Student: What surface does the antibody Fv cover on this survivin-like protein from Heteroscleromorpha?

Target: MANTYESCDRVKEKGALYLVEDRAQTFVGSNWPFESGPCTPLKMAEAGFYYCGSAQTPDWVRCAVCHQDMEGWEESDNPRDEHKRCQPGCDYLKLKDPYTITVGDILDLEKAAYEHYIRQEGDKLSADLDEMVGDMREQLVNAEKTRTS

Starting binder: VH: DVQLQESGPSLVKPSQTLSLTCSVTGDSIELLSWSWIRKFPGNRLEYMGYVSYEGKIYYNPSLKSRISITRDTSKNQYYLDLNSVTTEDTATYYCANERLSYWGQGTLVTVSA VL: DIVLTQSPATLSVTPGNSVSLSCRASQSVNDRLHWYQQKSHESPRLLIKYAKESMSGIPSRFRGRGRGTRFRLSINSVETEDFGMYFCQQGQGDLRTFGGGTKLEIK

Predicted complex (target, then binder):
């Protein structure tokens, strides 16, 4: 059984997700909970998101360009507004019309996607290292206290 | 287990300096970073700043002109000074570790004439 | 500054029922969102770190979820010892901020 963190990466590997239709297709047959209102699969795809969820996390999505994960959606949410609030620097949001992108646009989005990935992985690694250093310092304090008492 | 206890005056007059001490029980205070947090009436929490194990300081920008956080590693103590207080500085003051996973018991400081 | 908005401000519940507390960030904090409980006359207690990781000794009825800007703390089958204040806190960067809190009280 594939675990849930791998399902999103497998959807990405099926092909380019820079077209609205391809992102919308990732919601077909999914656990996405909203079929009407402003928070529909098509509106999610128009906002740059593809489906990453499962039965356990039915509303998990990821932007194809900035890779921002989002969940906790409500039926009345506007996907583009929430995307801009969460990740205002996303290059996908700079597109004028996601339905009329050129080959040049696709190449620009691919470059942006890689740049976003690098920055996010760097930030995550830095934060993880800070936590590890903090854990080690607490362990050294506890070990020294035990030895001196 | 590291234990933290705040101490200082419970009443301070406006325009004076609020001075608090955080006493840490443990032999390795110089290896840890420590924070001050306050809780206002009405349950609003505000992070005030920290001092790192290297002595590096961070202050909340809203307090930067009035706050000083210092330490004395020989006494296992951390200090908070808040200058020019007003009644709006009335709060319960806590010291905590950098990761905010261990908190002191808190000390209520009232600022009134 | 990253503003954390908690809702509802007060949540009344009969023990045994389940509740969900909301925390919304004004911009992405990724998974750097932590949950605290504060009972009357006590200091804050860290329950959940990094959105989903329970601290040692925290009952399994407490569950955190969320990513980015939307986070929830669920308490399944609330017990009388669970009543009190709940705060979310974000640790993205040096300026940590807290939500306004949700008061969990008996109905």
């Amino acid at each position: 059984m594939a675990n849930t963190y791998e399902s999103c990466d497998r959807v990405k590997e099926k092909g380019a997700l820079y077209l609205v239709e391809d992102r919308a297709q990732t919601f077909v047959g999914s656990n996405w909970p909203f079929e009407s209102g402003p928070c529909t699969p098509l509106k999610m795809a128009e906002a740059g998101f593809y489906y990453c969820g499962s039965a356990q996390t039915p509303d998990w999505v990821r932007c194809a360009v900035c890779h921002q994960d989002m969940e906790g959606w409500e039926e009345s949410d506007n996907p583009r507004d929430e995307h801009k609030r969460c990740q205002p620097g996303c290059d996908y949001l700079k597109l004028k019309d996601p339905y009329t992108i050129t080959v040049g646009d696709i190449l620009d989005l691919e470059k942006a996607a890689y740049e976003h990935y690098i920055r996010q992985e760097g930030d995550k690694l830095s934060a993880d290292l800070d936590e590890m250093v903090g854990d080690m310092r607490e362990q050294l304090v506890n070990a020294e206290k035990t030895r001196t008492s | 287990d590291v234990q933290l206890q705040e101490s200082g005056p419970s009443l301070v007059k406006p325009s004076q300096t609020l001075s608090l001490t955080c006493s840490v029980t443990g032999d390795s205070i110089e290896l840890l970073s420590w924070s001050w947090i306050r809780k206002f009436p009405g349950n609003r929490l505000e992070y005030m700043g920290y001092v790192s194990y290297e002595g590096k300081i961070y202050y909340n920008p809203s307090l930067k002109s009035r706050i000083s956080i210092t330490r004395d590693t020989s006494k296992n103590q951390y200090y908070l000074d808040l200058n020019s207080v007003t009644t709006e500085d009335t709060a319960t003051y806590y010291c905590a570790n950098e990761r905010l996973s261990y908190w002191g018991q808190g000390t209520l400081v009232t600022v009134s004439a | 500054d990253i503003v954390l908005t908690q809702s509802p401000a007060t949540l009344s519940v009969t023990p045994g029922n389940s509740v969900s507390l909301s925390c919304r960030a004004s911009q992405s904090v990724n998974d750097r969102l932590h949950w605290y409980q504060q009972k009357s006359h006590e200091s804050p207690r860290l329950l959940i770190k990094y959105a989903k990781e329970s601290m040692s000794g925290i009952p399994s009825r407490f569950r955190g979820r969320g990513r980015g800007t939307r986070f929830r703390l669920s308490i399944n089958s609330v017990e009388t010892e669970d009543f009190g204040m709940y705060f979310c806190q974000q640790g993205q960067g040096d300026l940590r901020t807290f939500g306004g809190g949700t008061k969990l009280e008996i109905k």

Tutor: It covers a long helix and a neighbouring patch of strand, loops and shorter helix. Structures and outcomes here are computed, not measured. Numbering runs sequentially along each chain, with HC and LC marking the binder's heavy and light chains. The starting design, our first reference, has no reliable placement on the target.

Student: Would HC p.Glu54Ser/p.Arg99Pro with LC p.Arg32Met change binding?

Tutor: Yes, it is predicted to weaken. Charges disappear from CDR-H2, CDR-H3 and CDR-L1, but neither design docks convincingly, so contacts offer no explanation.

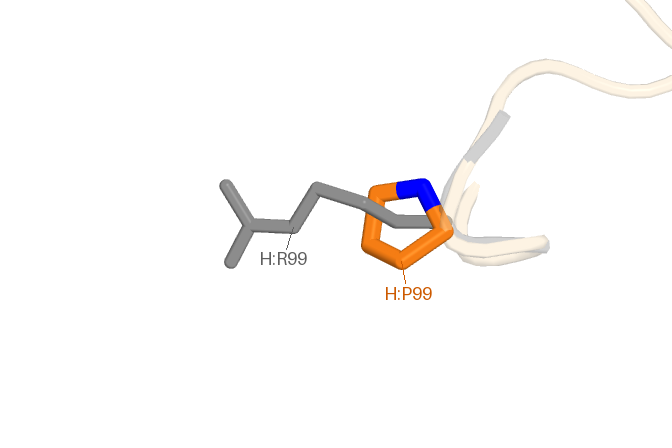
HC p.Arg99Pro, with no target residue near enough to draw; close-ups show old side chains gray, new ones orange and target residues blue. Here and below, any dashes link polar atoms that lie close in one sampled model; the discussion ignores those that don't recur across predictions.

Student: Up, down or flat after HC p.Asp27Arg/p.Asn97Gly with LC p.Tyr50Phe?

Tutor: Flat, in the model. CDR-H1 reverses a charge, CDR-H3 loses an amide and CDR-L2 a hydroxyl, while placement stays uncertain.

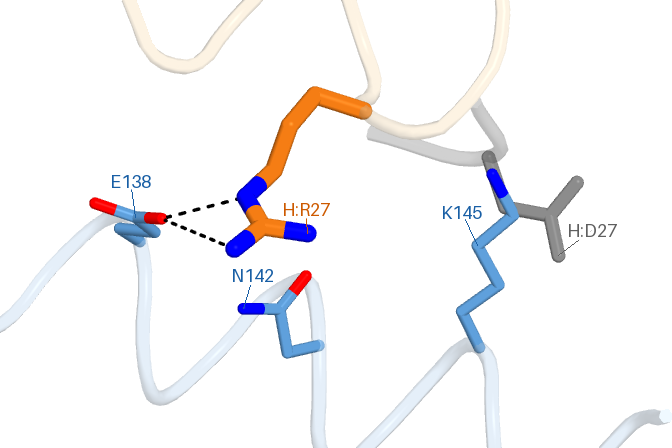
HC p.Asp27Arg with target Glu138, Asn142 and Lys145.

Student: Is HC p.Leu32Val/p.Tyr53Lys/p.Arg99Ser stronger or weaker?

Tutor: Weaker, by prediction. Each heavy-chain loop changes, losing bulk, an aromatic ring or a charge, but no dependable pose shows which matters.

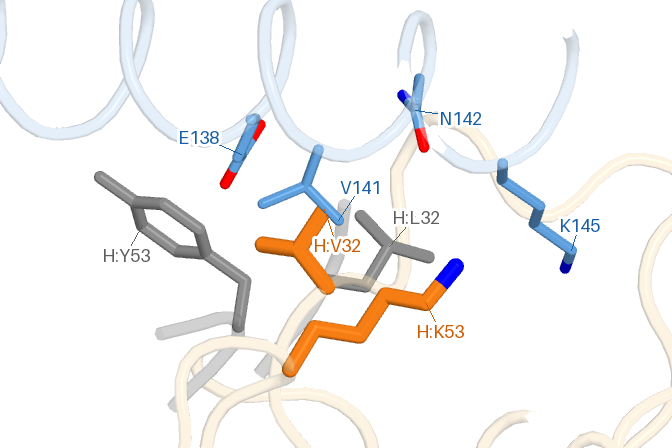
HC p.Leu32Val/p.Tyr53Lys with target Glu138, Val141, Asn142 and Lys145.

Student: Should we expect improvement from HC p.Leu32Asp with LC p.Ser28Tyr?

Tutor: No, expect a decline. CDR-H1 trades a hydrophobic side chain for an acid and CDR-L1 gains a ring, again without interpretable contacts.

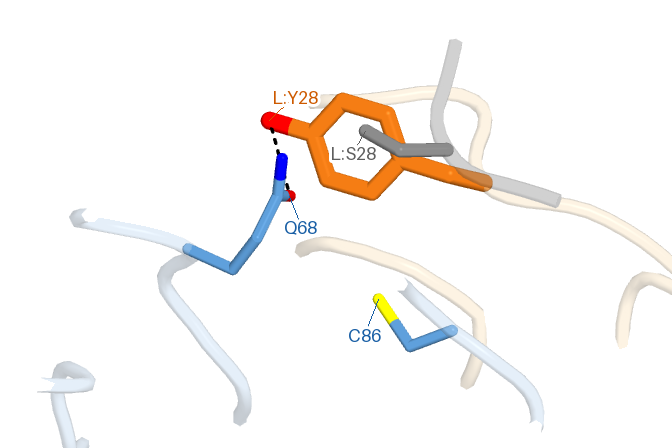
LC p.Ser28Tyr with target Gln68 and Cys86.

Student: Would HC p.Arg99Met with LC p.Tyr50Arg bind any differently?

Tutor: Essentially no differently, as modelled. A positive charge leaves CDR-H3, another appears in CDR-L2, and docking remains unresolved.

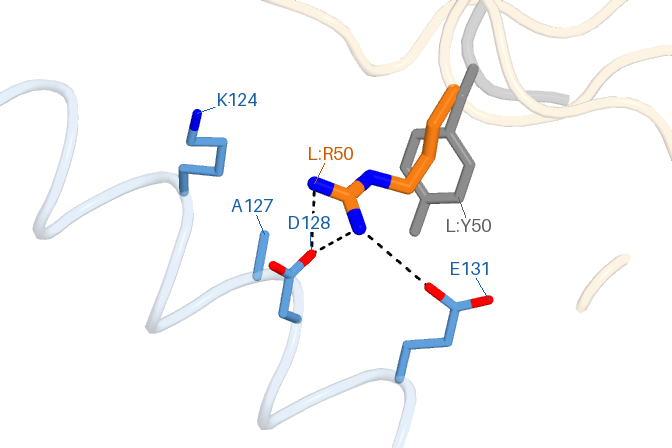
LC p.Tyr50Arg with target Lys124, Ala127, Asp128 and Glu131.

Student: Up, down or flat for HC p.Ser28Phe/p.Arg99Phe with LC p.Tyr50Phe?

Tutor: The prediction is flat. These phenylalanines make the loops more hydrophobic without settling the pose. The starting design remains the reference.

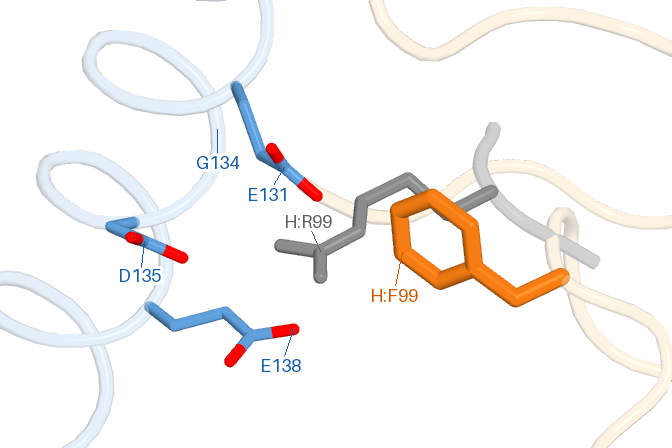
HC p.Arg99Phe with target Glu131, Gly134, Asp135 and Glu138.

Student: Stronger or weaker with HC p.Asp27Ser/p.Ile57Pro and LC p.Met55Val?

Tutor: Predicted stronger, and this candidate becomes the reference. A defined pose emerges, with HC Ser27 against target Val141 on the long helix. A small, neutral residue may suit that hydrophobic neighbour better than an acid. HC Pro57 in CDR-H2 and LC Val55 in CDR-L2 make no lasting contact, but could share the credit indirectly.

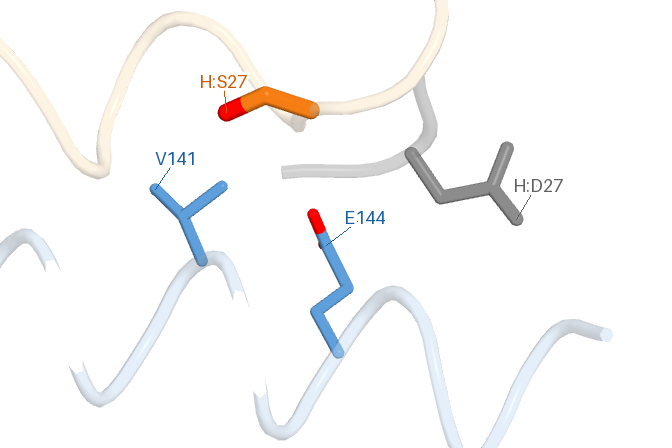
HC p.Asp27Ser with target Val141 and Glu144.

Student: Should HC p.Ser27Ile/p.Leu31Ala/p.Leu32Pro improve things?

Tutor: No, expect a large decline. In the reference, HC Leu31 rests against target Leu140, Val141 and Glu144, its backbone hydrogen-bonding to Arg137. HC Leu32 lies against target Arg137 and Val141. The candidate loses its defined pose, plausibly because alanine shortens this hydrophobic cover and proline constrains CDR-H1.

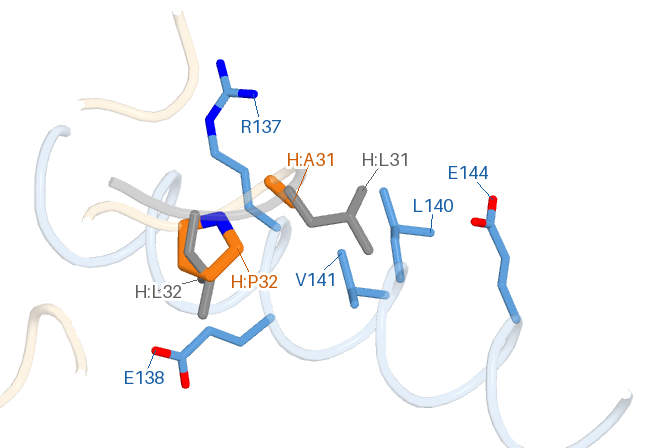
HC p.Leu31Ala/p.Leu32Pro with target Arg137, Glu138, Leu140, Val141 and Glu144.

Student: Would LC p.Ser28Glu/p.Gly93Ser alter binding?

Tutor: Yes, it is computed to weaken. LC Ser28 hydrogen-bonds to target Gln68 and, backbone to backbone, to Cys86, while LC Gly93 in CDR-L3 has no persistent partner. Afterwards the placement is unreliable, leaving the cause open.

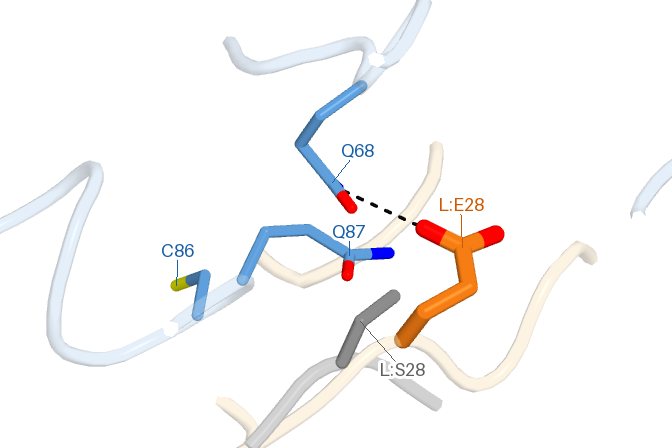
LC p.Ser28Glu with target Gln68, Cys86 and Gln87.

Student: Up, down or flat with HC p.Leu32Pro/p.Ser101Thr?

Tutor: Far down, by prediction, and the pose dissolves. HC Ser101 in CDR-H3 only grazes target Glu138 in the reference. Both candidates carrying HC Pro32 fall steeply, which suggests the leucine matters, though neither isolates it.

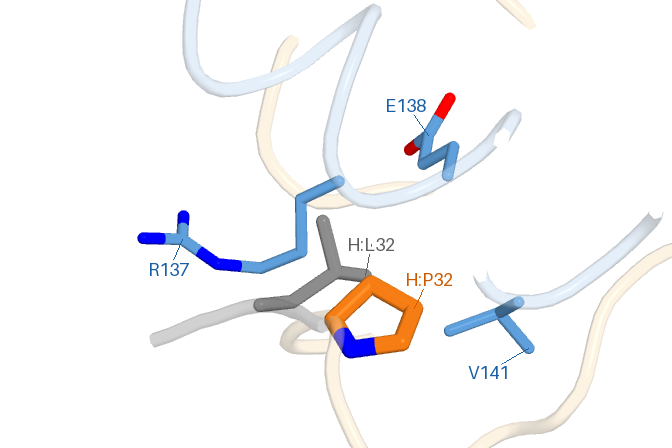
HC p.Leu32Pro with target Arg137, Glu138 and Val141.

Student: Is LC p.Ser28Glu/p.Lys52Arg stronger or weaker?

Tutor: Much stronger in the model, making it the new reference. LC Glu28 keeps a hydrogen bond to target Gln68 and leans on Cys86 instead of bonding to its backbone. In CDR-L2, LC Arg52 gives up the lysine's salt bridge to target Glu71, while LC Arg32 gains packing against target Ala127. These shifts hardly explain so large a gain, but they come with the same glutamate as the earlier decline, so its companion substitution appears to matter.

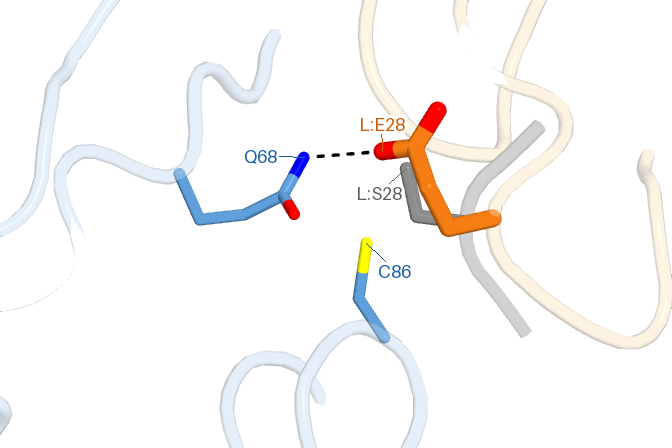
LC p.Ser28Glu with target Gln68 and Cys86.

Student: Should we expect a gain from HC p.Ser28Thr/p.Leu32Phe with LC p.Arg32Leu?

Tutor: No, expect a decline. HC Thr28 loses the serine's hydrogen bonds to target Glu144, and HC Phe32 meets target Glu138 instead of Arg137 and Val141. LC Leu32 lets go of target Ala127. HC Ser27 and Leu31 also lose packing, so the added bulk may displace CDR-H1.

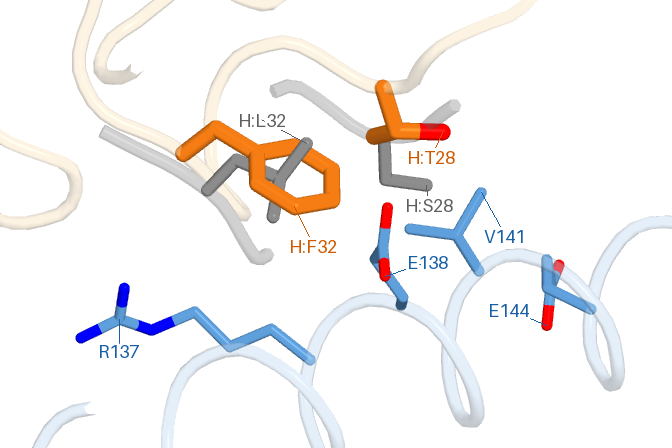
HC p.Ser28Thr/p.Leu32Phe with target Arg137, Glu138, Val141 and Glu144.

Student: Would HC p.Leu31Phe with LC p.Tyr50Arg make a difference?

Tutor: Yes, weaker binding is predicted. HC Phe31 retains only target Val141, and HC Ser27 and Ser28 lose their contacts, perhaps because the ring fits poorly. LC Tyr50's hydrogen bond to target Glu131 gives way to arginine merely brushing Asp128 and Glu131. Opposite charges do not guarantee a salt bridge.

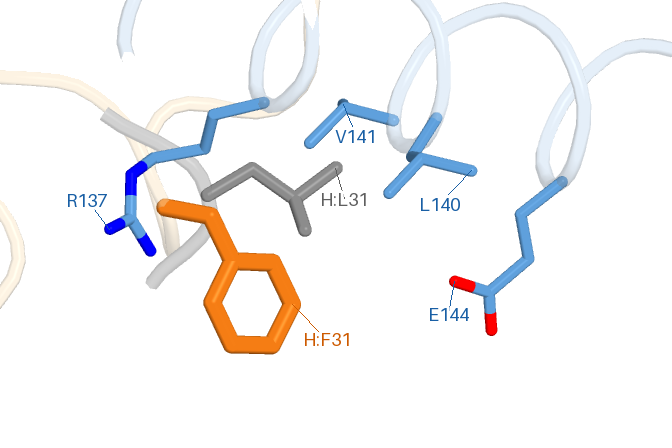
HC p.Leu31Phe with target Arg137, Leu140, Val141 and Glu144.

Student: Up, down or flat after HC p.Ser27Asn with LC p.Glu28Asp?

Tutor: Sharply down, as computed. LC Asp28 preserves the contacts with target Gln68 and Cys86, but HC Asn27 only skims target Val141, Asn142 and Lys145. HC Ser28 and Leu31 both lose target Glu144, although HC Tyr53 gains a hydrogen bond to target Arg137. That points tentatively to the larger residue at HC 27.

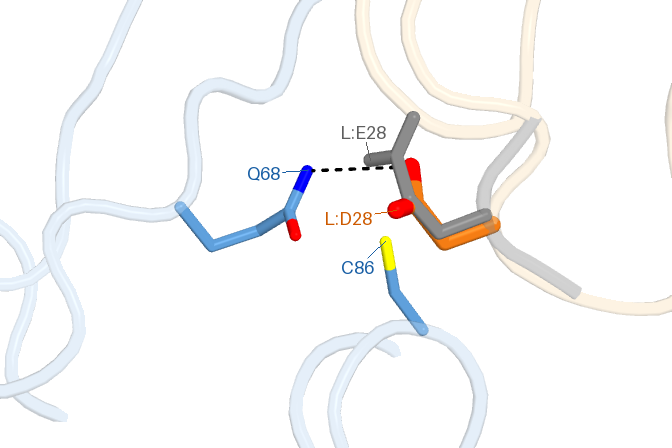
LC p.Glu28Asp with target Gln68 and Cys86.

Student: Stronger or weaker for LC p.Gly91Gln/p.Gln92Lys?

Tutor: Stronger, by prediction, so it becomes the reference. Neither CDR-L3 position holds a steady contact before or after, and HC Leu31 even loses target Leu140. The contacts leave this gain unexplained.

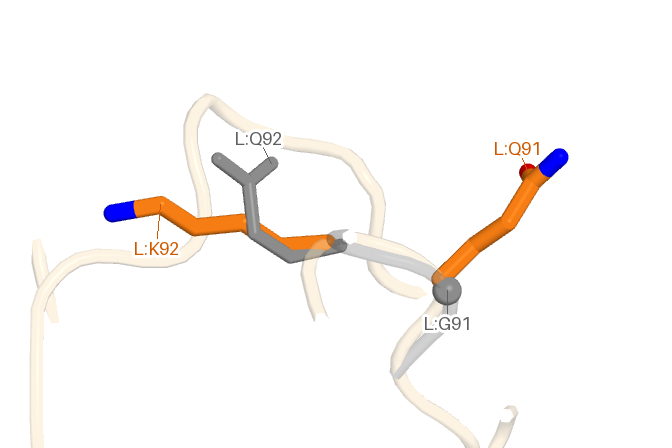
LC p.Gly91Gln/p.Gln92Lys, with no target residue near enough to draw.

Student: Should HC p.Pro57Thr with LC p.Glu28Ser bring improvement?

Tutor: No, expect no meaningful change, and the reference stays. HC 57 still has no regular partner. LC Ser28 keeps the hydrogen bond to target Gln68 and restores the backbone bond with Cys86. The glutamate therefore seems dispensable here, hinting that LC p.Lys52Arg contributes to their earlier joint gain.

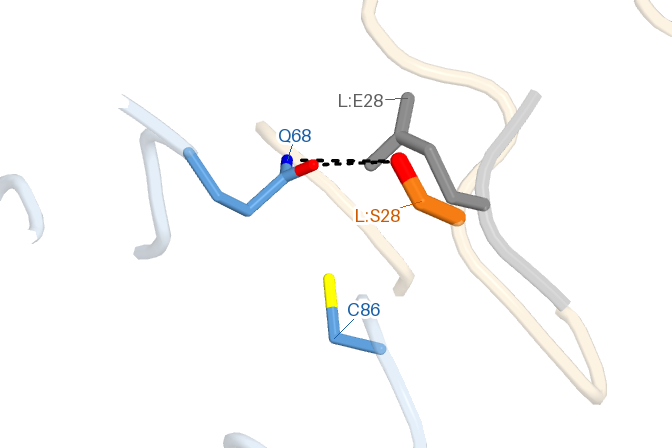
LC p.Glu28Ser with target Gln68 and Cys86.

Student: Would HC p.Leu32Phe with LC p.Tyr50Ser bind differently?

Tutor: Yes, more weakly in the model. HC Phe32 keeps target Arg137 but exchanges Val141 for Glu138. LC Ser50 loses the tyrosine's hydrogen bond and packing with target Glu131, probably for lack of reach. HC Ser28 also releases target Glu144, and HC Asp1 loses its salt bridge to target Lys145.

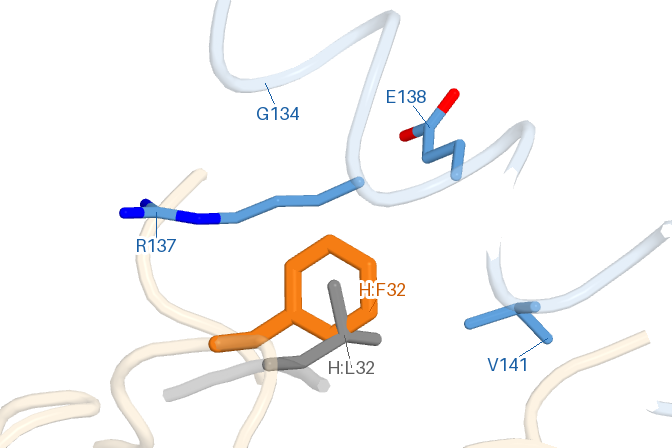
HC p.Leu32Phe with target Gly134, Arg137, Glu138 and Val141.

Student: Which design comes out best overall?

Tutor: The one carrying HC p.Asp27Ser/p.Ile57Pro and LC p.Ser28Glu/p.Lys52Arg/p.Met55Val/p.Gly91Gln/p.Gln92Lys. It has a confidently modelled interface and far stronger predicted binding than the start.

Final binder: VH: DVQLQESGPSLVKPSQTLSLTCSVTGSSIELLSWSWIRKFPGNRLEYMGYVSYEGKPYYNPSLKSRISITRDTSKNQYYLDLNSVTTEDTATYYCANERLSYWGQGTLVTVSA VL: DIVLTQSPATLSVTPGNSVSLSCRASQEVNDRLHWYQQKSHESPRLLIKYARESVSGIPSRFRGRGRGTRFRLSINSVETEDFGMYFCQQQKGDLRTFGGGTKLEIK

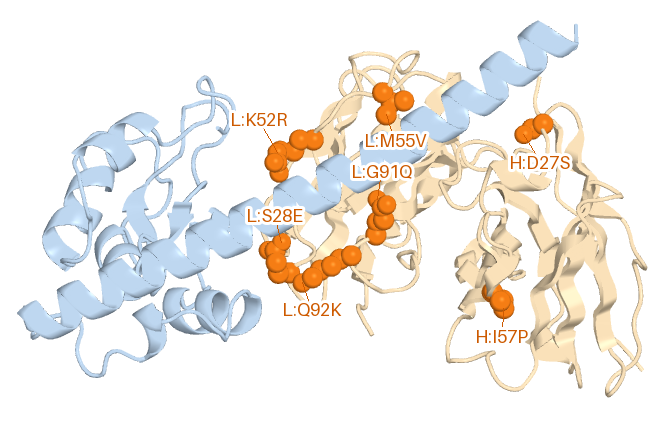
The final complex, target pale blue and binder pale orange, with side chains differing from the start as orange spheres.

Student: So what does this target want from a binder?

Tutor: Along the long helix, the predictions favor small serines at HC 27 and 28, against target Val141 and Glu144, and leucines at HC 31 and 32, covering target Arg137 and Val141. HC Arg99 forms salt bridges with target Glu131, Asp135 and Glu138, while LC Tyr50 reaches target Glu131 with its ring and hydroxyl.

On the neighbouring patch, either serine or glutamate at LC 28 can hydrogen-bond to target Gln68. Positive side chains complement the acids there: LC Arg24 pairs with target Glu74, framework LC Arg67 with target Glu6 and Glu71, and framework LC Arg70 with target Asp77 and Glu82. No candidate tests those arginines.

The predictions also favor keeping LC Arg52, Gln91 and Lys92, despite their lack of steady contacts. They disfavor proline at HC 32, aromatic rings at HC 31 or 32, larger residues at HC 27 or 28, and replacing LC Tyr50 once the pose is established, though each warning rests on combined substitutions.